A nanobody against a helical face of Pseudoscardovia acylphosphatase

The site on this acylphosphatase from Pseudoscardovia poses a problem of mixed chemistry. Its helices display leucine, isoleucine and tryptophan among arginines and glutamates, so a binder has to cover greasy patches while accommodating the charges beside them. All structures and outcomes here are computed, and none is an experimental measurement.

Target: MDRIRRGYRGAASRETAPAEQTDCTEPSAEQTDPQTYGDGVVRKHIVVTGLVQGVGFRYETLRRARRIGVVGWVRNCMDGSVELEVQGEPLRVASMIEWLWQGPEWSRVDDVTVESIPPLGRLEAESTFIVTR

Starting nanobody: QVQLVESGGGLVQAGGSLRLSCAASGSISSTIVMGWYRQAPGKQRDFLAVIFHPRDIEYADSVKGRFTISRDNAKNTAYLQMNSLKVEDTAVYYCAADSESREPHPYWGQGTQVTVSS

Predicted complex (target, then binder):
Amino acid sequence: MDRIRRGYRGAASRETAPAEQTDCTEPSAEQTDPQTYGDGVVRKHIVVTGLVQGVGFRYETLRRARRIGVVGWVRNCMDGSVELEVQGEPLRVASMIEWLWQGPEWSRVDDVTVESIPPLGRLEAESTFIVTR
Amino acid sequence: QVQLVESGGGLVQAGGSLRLSCAASGSISSTIVMGWYRQAPGKQRDFLAVIFHPRDIEYADSVKGRFTISRDNAKNTAYLQMNSLKVEDTAVYYCAADSESREPHPYWGQGTQVTVSS
């Protein structure tokens, strides 16, 4: 029904932490172009639940991901969770997930649900880690 | 600082088994991530397995079903059980770890040679 392309949900700025929450129930990316540049990288889709919004989670996630050296994105979801995709060398991705279980100061992480998804190729993968939508 | 020492490598016939060990020492966090890689001459270092929180394990597709990673947390030691070894498994095997990280680069051991003869 909603054939609106991008599902662009205006970063309509609202007073409250408008934040930038996204309706994460819609299938977002469906294309997966599994690239085969050897066994060098993995990509994970991750959902973090708990007291994880309004506590600097996305910012600290971005800082940590860039320091570890993984690419991908993080966003807030309307249900209160934080959603990520993370791609990189497997030890580094594991280190990122280990950090997500702890979270930044003042957060409370209740669960980290991880699903393996096909890696994006060099032309399609993010060049760094970003906060999105 | 973390130091990693691998052991258990050697010469084995195809079809055989070896168990590698990696003892971690130094400033070890209880949330240490440990993994195994290998590198044959002239090739890139290949990922094999990683073990992390709380009992999560990832394997490269090429060794799934033949290799098993495990860890003894009391000894800060990771193991790689390698079964059904093939000549193409010949390589230097490296332990890697990330114990915590202000400046996160993995720590690496010096490596242990595994040679599989036909």

Numbering runs sequentially along each chain, without an antibody scheme. Every edit is in the nanobody, and each variant is compared with the parent sequence, meaning the best design so far.

1. p.Val33Trp/p.Pro106Trp. Val33 in CDR1 rests against the target's Leu91, Ala94 and Glu98, and Pro106 in CDR3 also meets Leu91. Computed binding goes down sharply, and the parent stays. No reliable pose emerges. Two indole rings probably overfill this space, though either could be responsible.

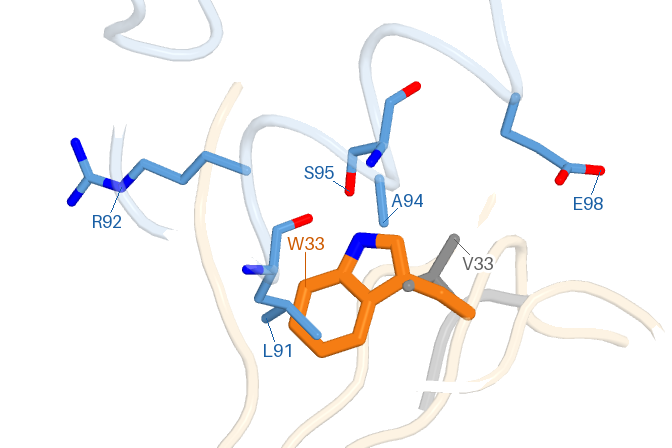
Variant p.Val33Trp is laid onto the earlier pose near target Leu91, Ala94 and Glu98, with the old side chain gray, the new one orange and target residues blue. These views use one predicted model apiece and draw its polar contacts as dashes; the text goes by what most predictions agree on, which may be fewer bonds.

2. p.Glu103Leu. Glu103 in CDR3 has no lasting contact with the target. The edit is predicted to be beneficial, and this variant becomes the parent. Leu103 lies against target Arg67 and Ile68, while the binder's Glu100 and Pro104 gain backbone hydrogen bonds to Arg67 and Arg92, respectively. Leucine suits both an isoleucine and the hydrocarbon stem of an arginine, which may help seat the loop.

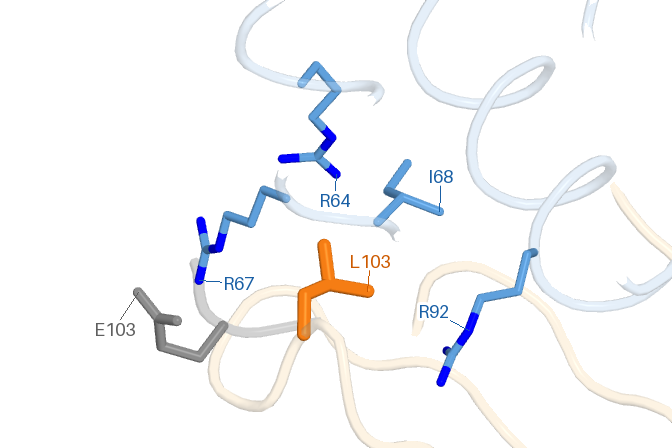
The p.Glu103Leu site is shown with target Arg64, Arg67, Ile68 and Arg92.

3. p.Ser30Arg/p.Asp98Ile. Ser30 in CDR1 makes no steady contact. Asp98 in CDR3 touches target Leu91, hydrogen-bonds to Ser95 and forms a salt bridge with Arg92. Computed binding goes up, and both edits are carried forward. Ile98 gives up the polar bonds but nestles against all three residues, and the binder's Glu100 and Leu103 now reach target Arg64. Arg30 stays unengaged. Nonpolar cover beside Leu91 is the likelier explanation, although neither edit is tested alone.

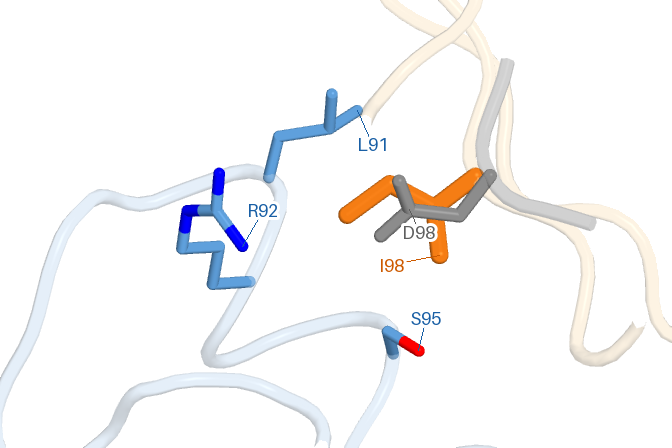
Here p.Asp98Ile appears beside target Leu91, Arg92 and Ser95.

4. p.Val33Pro/p.Phe52Thr. Val33 now contacts target Ala94, Ser95 and Glu98, while Phe52 in CDR2 covers Ala94 and Ile97. The pair is predicted to be neutral and is not kept. Pro33 preserves valine's contacts, but Thr52 only grazes Ala94 and Glu98, and the binder's His53 loses its backbone hydrogen bond to Glu98. New contacts from binder Val50 to Pro90 and binder Glu58 to Val42 may offset these losses.

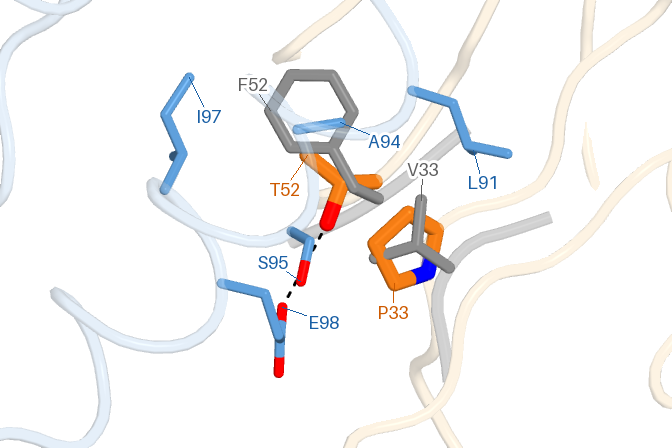
Edits p.Val33Pro/p.Phe52Thr are drawn with target Ala94, Ser95, Ile97 and Glu98.

5. p.Val33Pro/p.Glu58Asp. Val33 sits against target Ala94, Ser95 and Glu98, and Glu58 in CDR2 pairs with target Lys44. Computed binding goes up, making this the new parent. The pose shifts, with Pro33 on Ala94 and Glu98, and Asp58 keeping the salt bridge while touching Val42. The binder's Val50 and Phe52 both leave Ala94, the first gaining Pro90 and the second Glu98 and Trp101. A compact ring and a shorter acid may together permit this aromatic contact, but their shares cannot be separated.

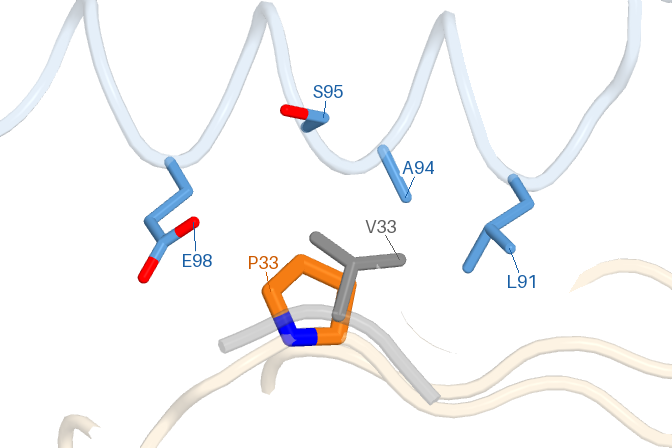
For p.Val33Pro, the old binder is laid onto the new pose beside target Leu91, Ala94, Ser95 and Glu98.

6. p.Pro106Ile. Pro106 at this point only brushes target Arg92. The edit is predicted to be deleterious and is dropped. Ile106 reaches Leu91 and Arg92, but the pose moves, binder Phe52 loses Trp101, and binder Glu100 leaves Arg64 and approaches the like-charged Glu98. Proline may matter more for shaping the loop than for touching the target.

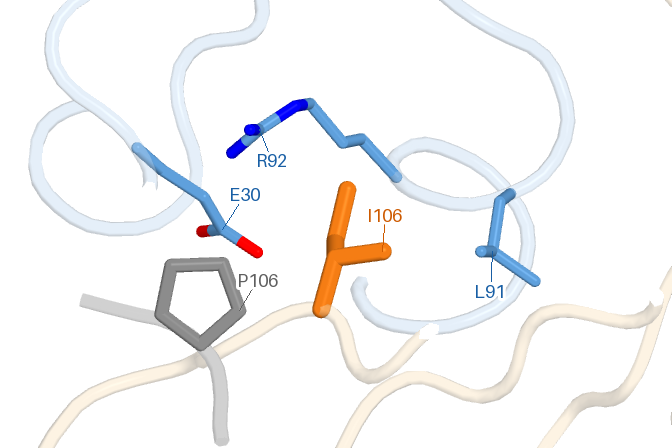
The view of p.Pro106Ile includes target Leu91 and Arg92.

7. p.Ser29Phe/p.Phe52Thr. Ser29 in CDR1 skims target Glu98, and Phe52 spans Ile97, Glu98 and Trp101. Computed binding goes down, so the parent is retained. In a shifted pose, Phe29 finds no steady partner and Thr52 contacts only Ala94. Losing the aromatic ring is a plausible cost, perhaps a greater one than in variant 4 because the ring now reaches Trp101.

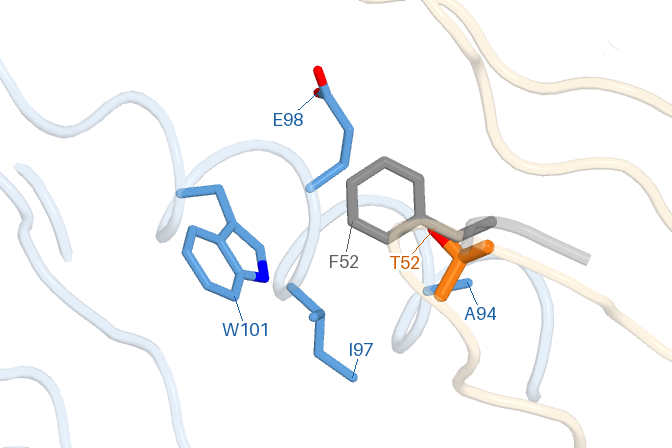
Target Ala94, Ile97, Glu98 and Trp101 surround p.Phe52Thr.

8. p.Phe52Thr/p.Pro54Leu. Phe52 has the same three partners, while Pro54, also in CDR2, has none. This combination is predicted to be deleterious and is discarded. Thr52 again settles on target Ala94, and Leu54 picks up Trp101. As the pose shifts, however, the binder's framework Tyr37 loses Leu91 and its Val50 loses Pro90. A nearby leucine apparently cannot stand in for the phenylalanine.

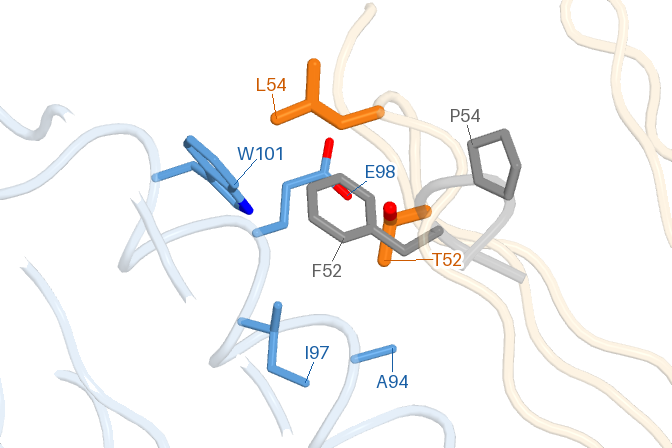
Edits p.Phe52Thr/p.Pro54Leu are shown with target Ala94, Ile97, Glu98 and Trp101.

9. p.Asp58Pro/p.Ile98Tyr. Asp58 touches target Val42 and pairs with Lys44, and Ile98 covers Leu91, Arg92 and Ser95. Computed binding goes down, and neither edit is kept. The pose shifts, Pro58 meets target Gln35, and binder Asp56 takes over the salt bridge. Tyr98 retains isoleucine's partners and hydrogen-bonds to Arg92, but binder Pro104 loses its own bond to that arginine. The substitute polar links may simply be poorer than the originals.

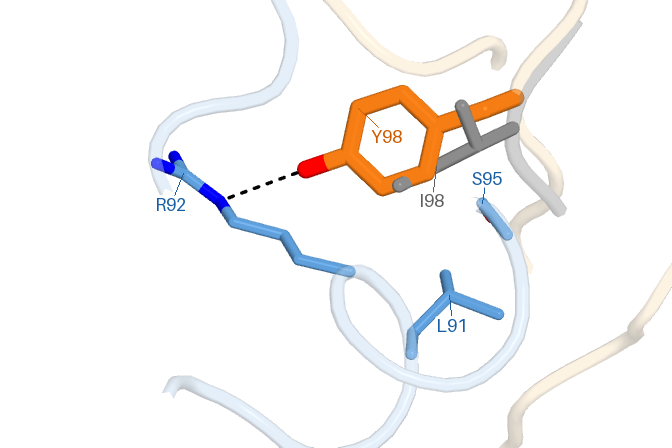
This close-up places p.Ile98Tyr among target Leu91, Arg92 and Ser95.

10. p.Asp56Ile/p.Pro106Thr. Asp56 in CDR2 lightly touches target Val114, as Pro106 does Arg92. The variant is predicted to be deleterious, leaving the parent in place. Ile56 makes fuller contact with Val114, while Thr106 only skims Leu91 and Arg92. The binder shifts, pulling its Tyr37 and Val50 off Leu91. A gain at the edge seems not to repay a central loss, and replacing Pro106 is again a suspect.

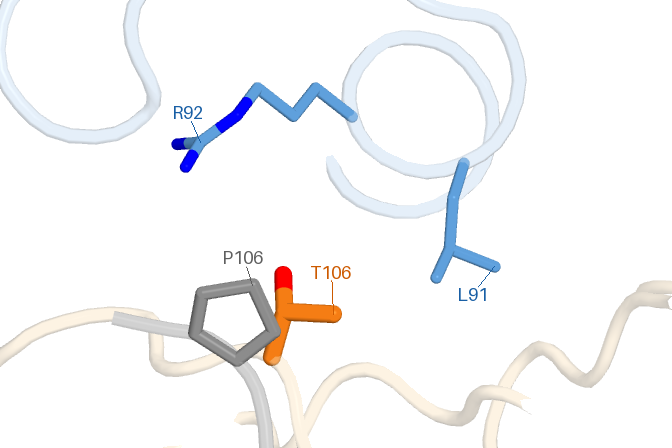
The p.Pro106Thr site is drawn beside target Leu91 and Arg92.

11. p.Gly35Leu/p.Arg102Tyr. Gly35 at the end of CDR1 just reaches target Leu91, and Arg102 in CDR3 has no steady partner. Computed binding goes down steeply, and the variant is set aside. The nanobody takes a different pose, with Leu35 on Pro90 and Leu91 and Tyr102 on target Trp99. Glycine may leave room that Leu91 needs, though the tyrosine could also drive the rearrangement.

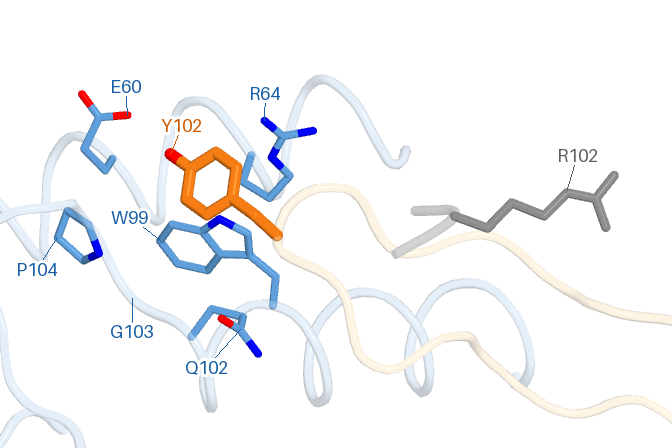
For p.Arg102Tyr, the old binder is laid onto the new pose near target Arg64, Trp99 and Gln102.

12. p.Ala97Gly/p.Arg102Leu. Ala97 in CDR3 has marginal contact with target Leu91, and Arg102 has none that lasts. The pair is predicted to be deleterious and is not adopted. The pose shifts, yet Gly97 still grazes Leu91 and Leu102 remains unengaged. These contacts do not explain the decline.

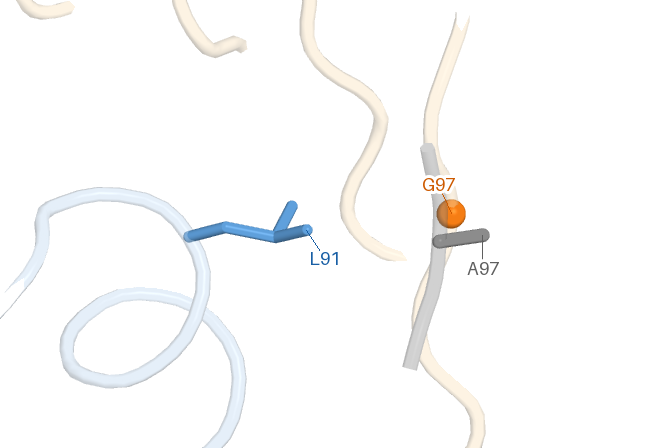
Edit p.Ala97Gly is pictured next to target Leu91.

13. p.Ile32Val/p.Arg55Trp. Ile32 in CDR1 brushes target Glu98, and Arg55 in CDR2 brushes Trp101. Computed binding holds about level, so the parent stays. Despite a shift in pose, Val32 keeps the light contact, and Trp55 finds no steady partner. Both positions seem peripheral enough to tolerate these edits.

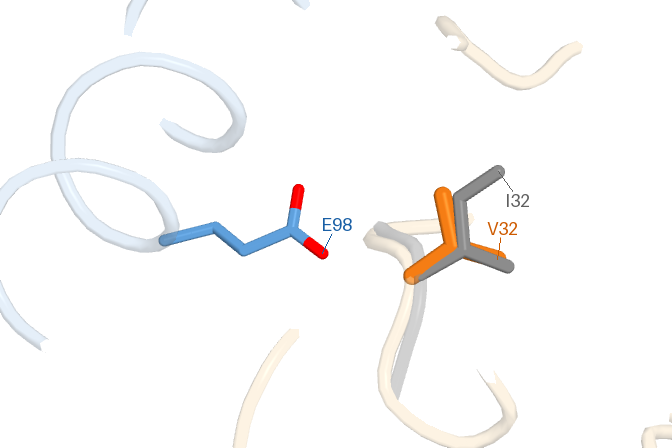
Target Glu98 is shown alongside p.Ile32Val.

14. p.Pro33Tyr. Pro33 fits against target Ala94 and Glu98. The edit is predicted to be strongly deleterious and is rejected. No dependable pose is found. This single change supports the suspicion from variant 1 that position 33 lies too close to the helix for a large aromatic ring.

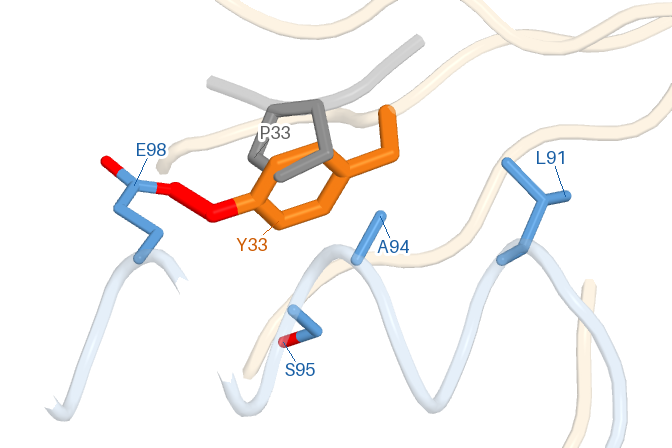
The p.Pro33Tyr site appears with target Leu91, Ala94, Ser95 and Glu98.

15. p.Arg102Lys/p.Leu103Gln. Arg102 lacks a steady contact, whereas Leu103 lies across target Arg64, Arg67 and Ile68. The result is predicted to be neutral, and the parent is unchanged. In a shifted pose, Gln103 only grazes Arg67, and binder Glu100 loses its salt bridge with Arg64. New backbone hydrogen bonds, from binder Lys102 to Arg67 and binder Ser101 to Arg64, may compensate. Leucine is therefore not the only workable choice, and part of its earlier benefit could come from removing glutamate.

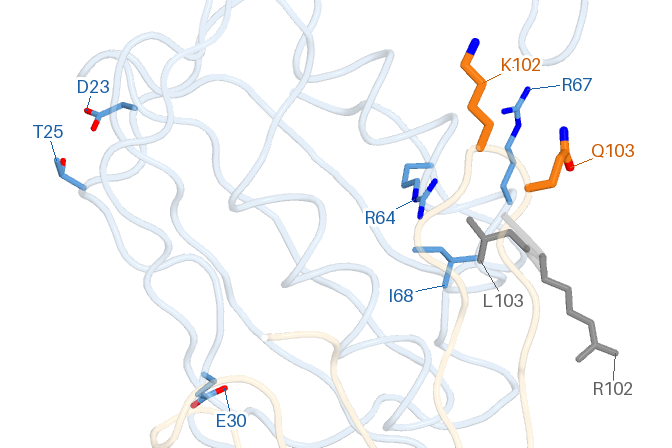
Edits p.Arg102Lys/p.Leu103Gln are drawn near target Arg64, Arg67 and Ile68.

16. p.Arg55Met. Arg55 makes only glancing contact with target Trp101. Computed binding is essentially unchanged, and the edit is not carried forward. The pose shifts and Met55 has no lasting partner. Together with variant 13, this suggests that the arginine contributes little.

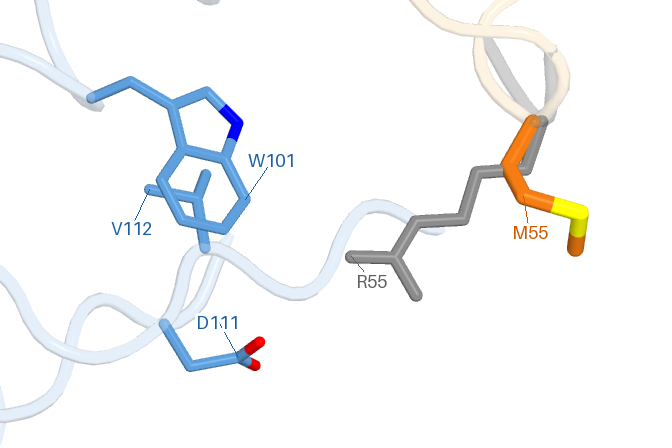
The view of p.Arg55Met includes target Trp101, Asp111 and Val112.

17. p.His53Val/p.His105Tyr. His53 in CDR2 leans on target Trp101, while His105 in CDR3 makes no steady contact. Computed binding goes down, and the parent stands. Val53 meets Glu98 instead, and Tyr105 just reaches target Glu30 and Arg92. With the pose shifted, binder Phe52 also loses Trp101 and Tyr37 loses Leu91. Taking both rings off the tryptophan is a likely cost, although neither edit is isolated.

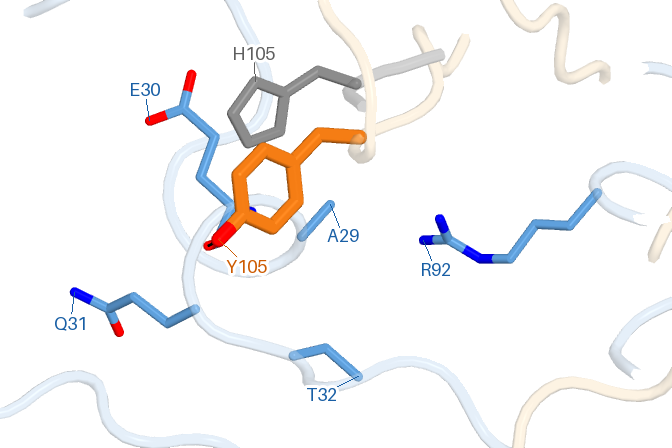
Here p.His105Tyr is shown with target Glu30, Gln31 and Arg92.

18. p.Ile32Arg/p.Val50Asp. Ile32 grazes target Glu98, and Val50 in CDR2 sits against Pro90 and Leu91. These edits are predicted to be severely deleterious and are dropped. The model yields no trustworthy pose. Burying a carboxylate against two nonpolar residues is the obvious suspect, but Arg32 may contribute.

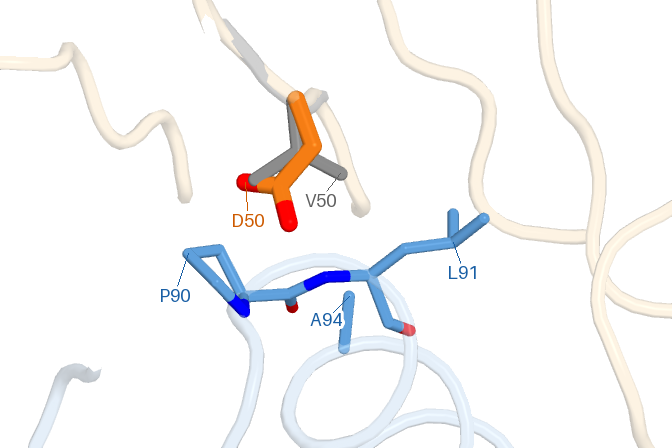
Variant p.Val50Asp is laid onto the earlier pose beside target Pro90, Leu91 and Ala94.

The best design overall is variant 5, which differs from the start by p.Ser30Arg/p.Val33Pro/p.Glu58Asp/p.Asp98Ile/p.Glu103Leu. Its predicted binding is far better than that of the starting nanobody, and its interface is modelled with confidence.

Final nanobody: QVQLVESGGGLVQAGGSLRLSCAASGSISRTIPMGWYRQAPGKQRDFLAVIFHPRDIDYADSVKGRFTISRDNAKNTAYLQMNSLKVEDTAVYYCAAISESRLPHPYWGQGTQVTVSS

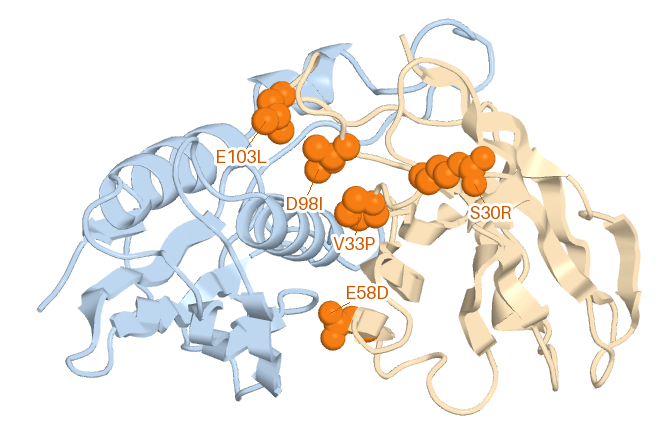
The whole final complex shows the target in pale blue, the binder in pale orange and the side chains that differ from the start as orange spheres.

The predictions favor a close, largely nonpolar fit around the target's Pro90 and Leu91, supplied by the binder's Tyr37, Phe47, Val50 and Ile98, with Tyr37 also hydrogen-bonding to target Glu89. Binder position 33 needs a compact side chain, such as proline or valine, against Ala94 and Glu98. Rings at binder positions 52 and 53 suit target Trp101.

Around that core, the models pair binder Asp58 with Lys44 and binder Glu100 with Arg64. They favor an uncharged residue at binder position 103, where leucine covers Arg64, Arg67 and Ile68, and they favor keeping Pro106. Position 55 is tolerant. The clearest thing to avoid is a large aromatic at 33. Bulk at 35 and charge at 50 also look risky, on the evidence of paired edits, as do new peripheral contacts that come at the expense of Leu91 or Trp101.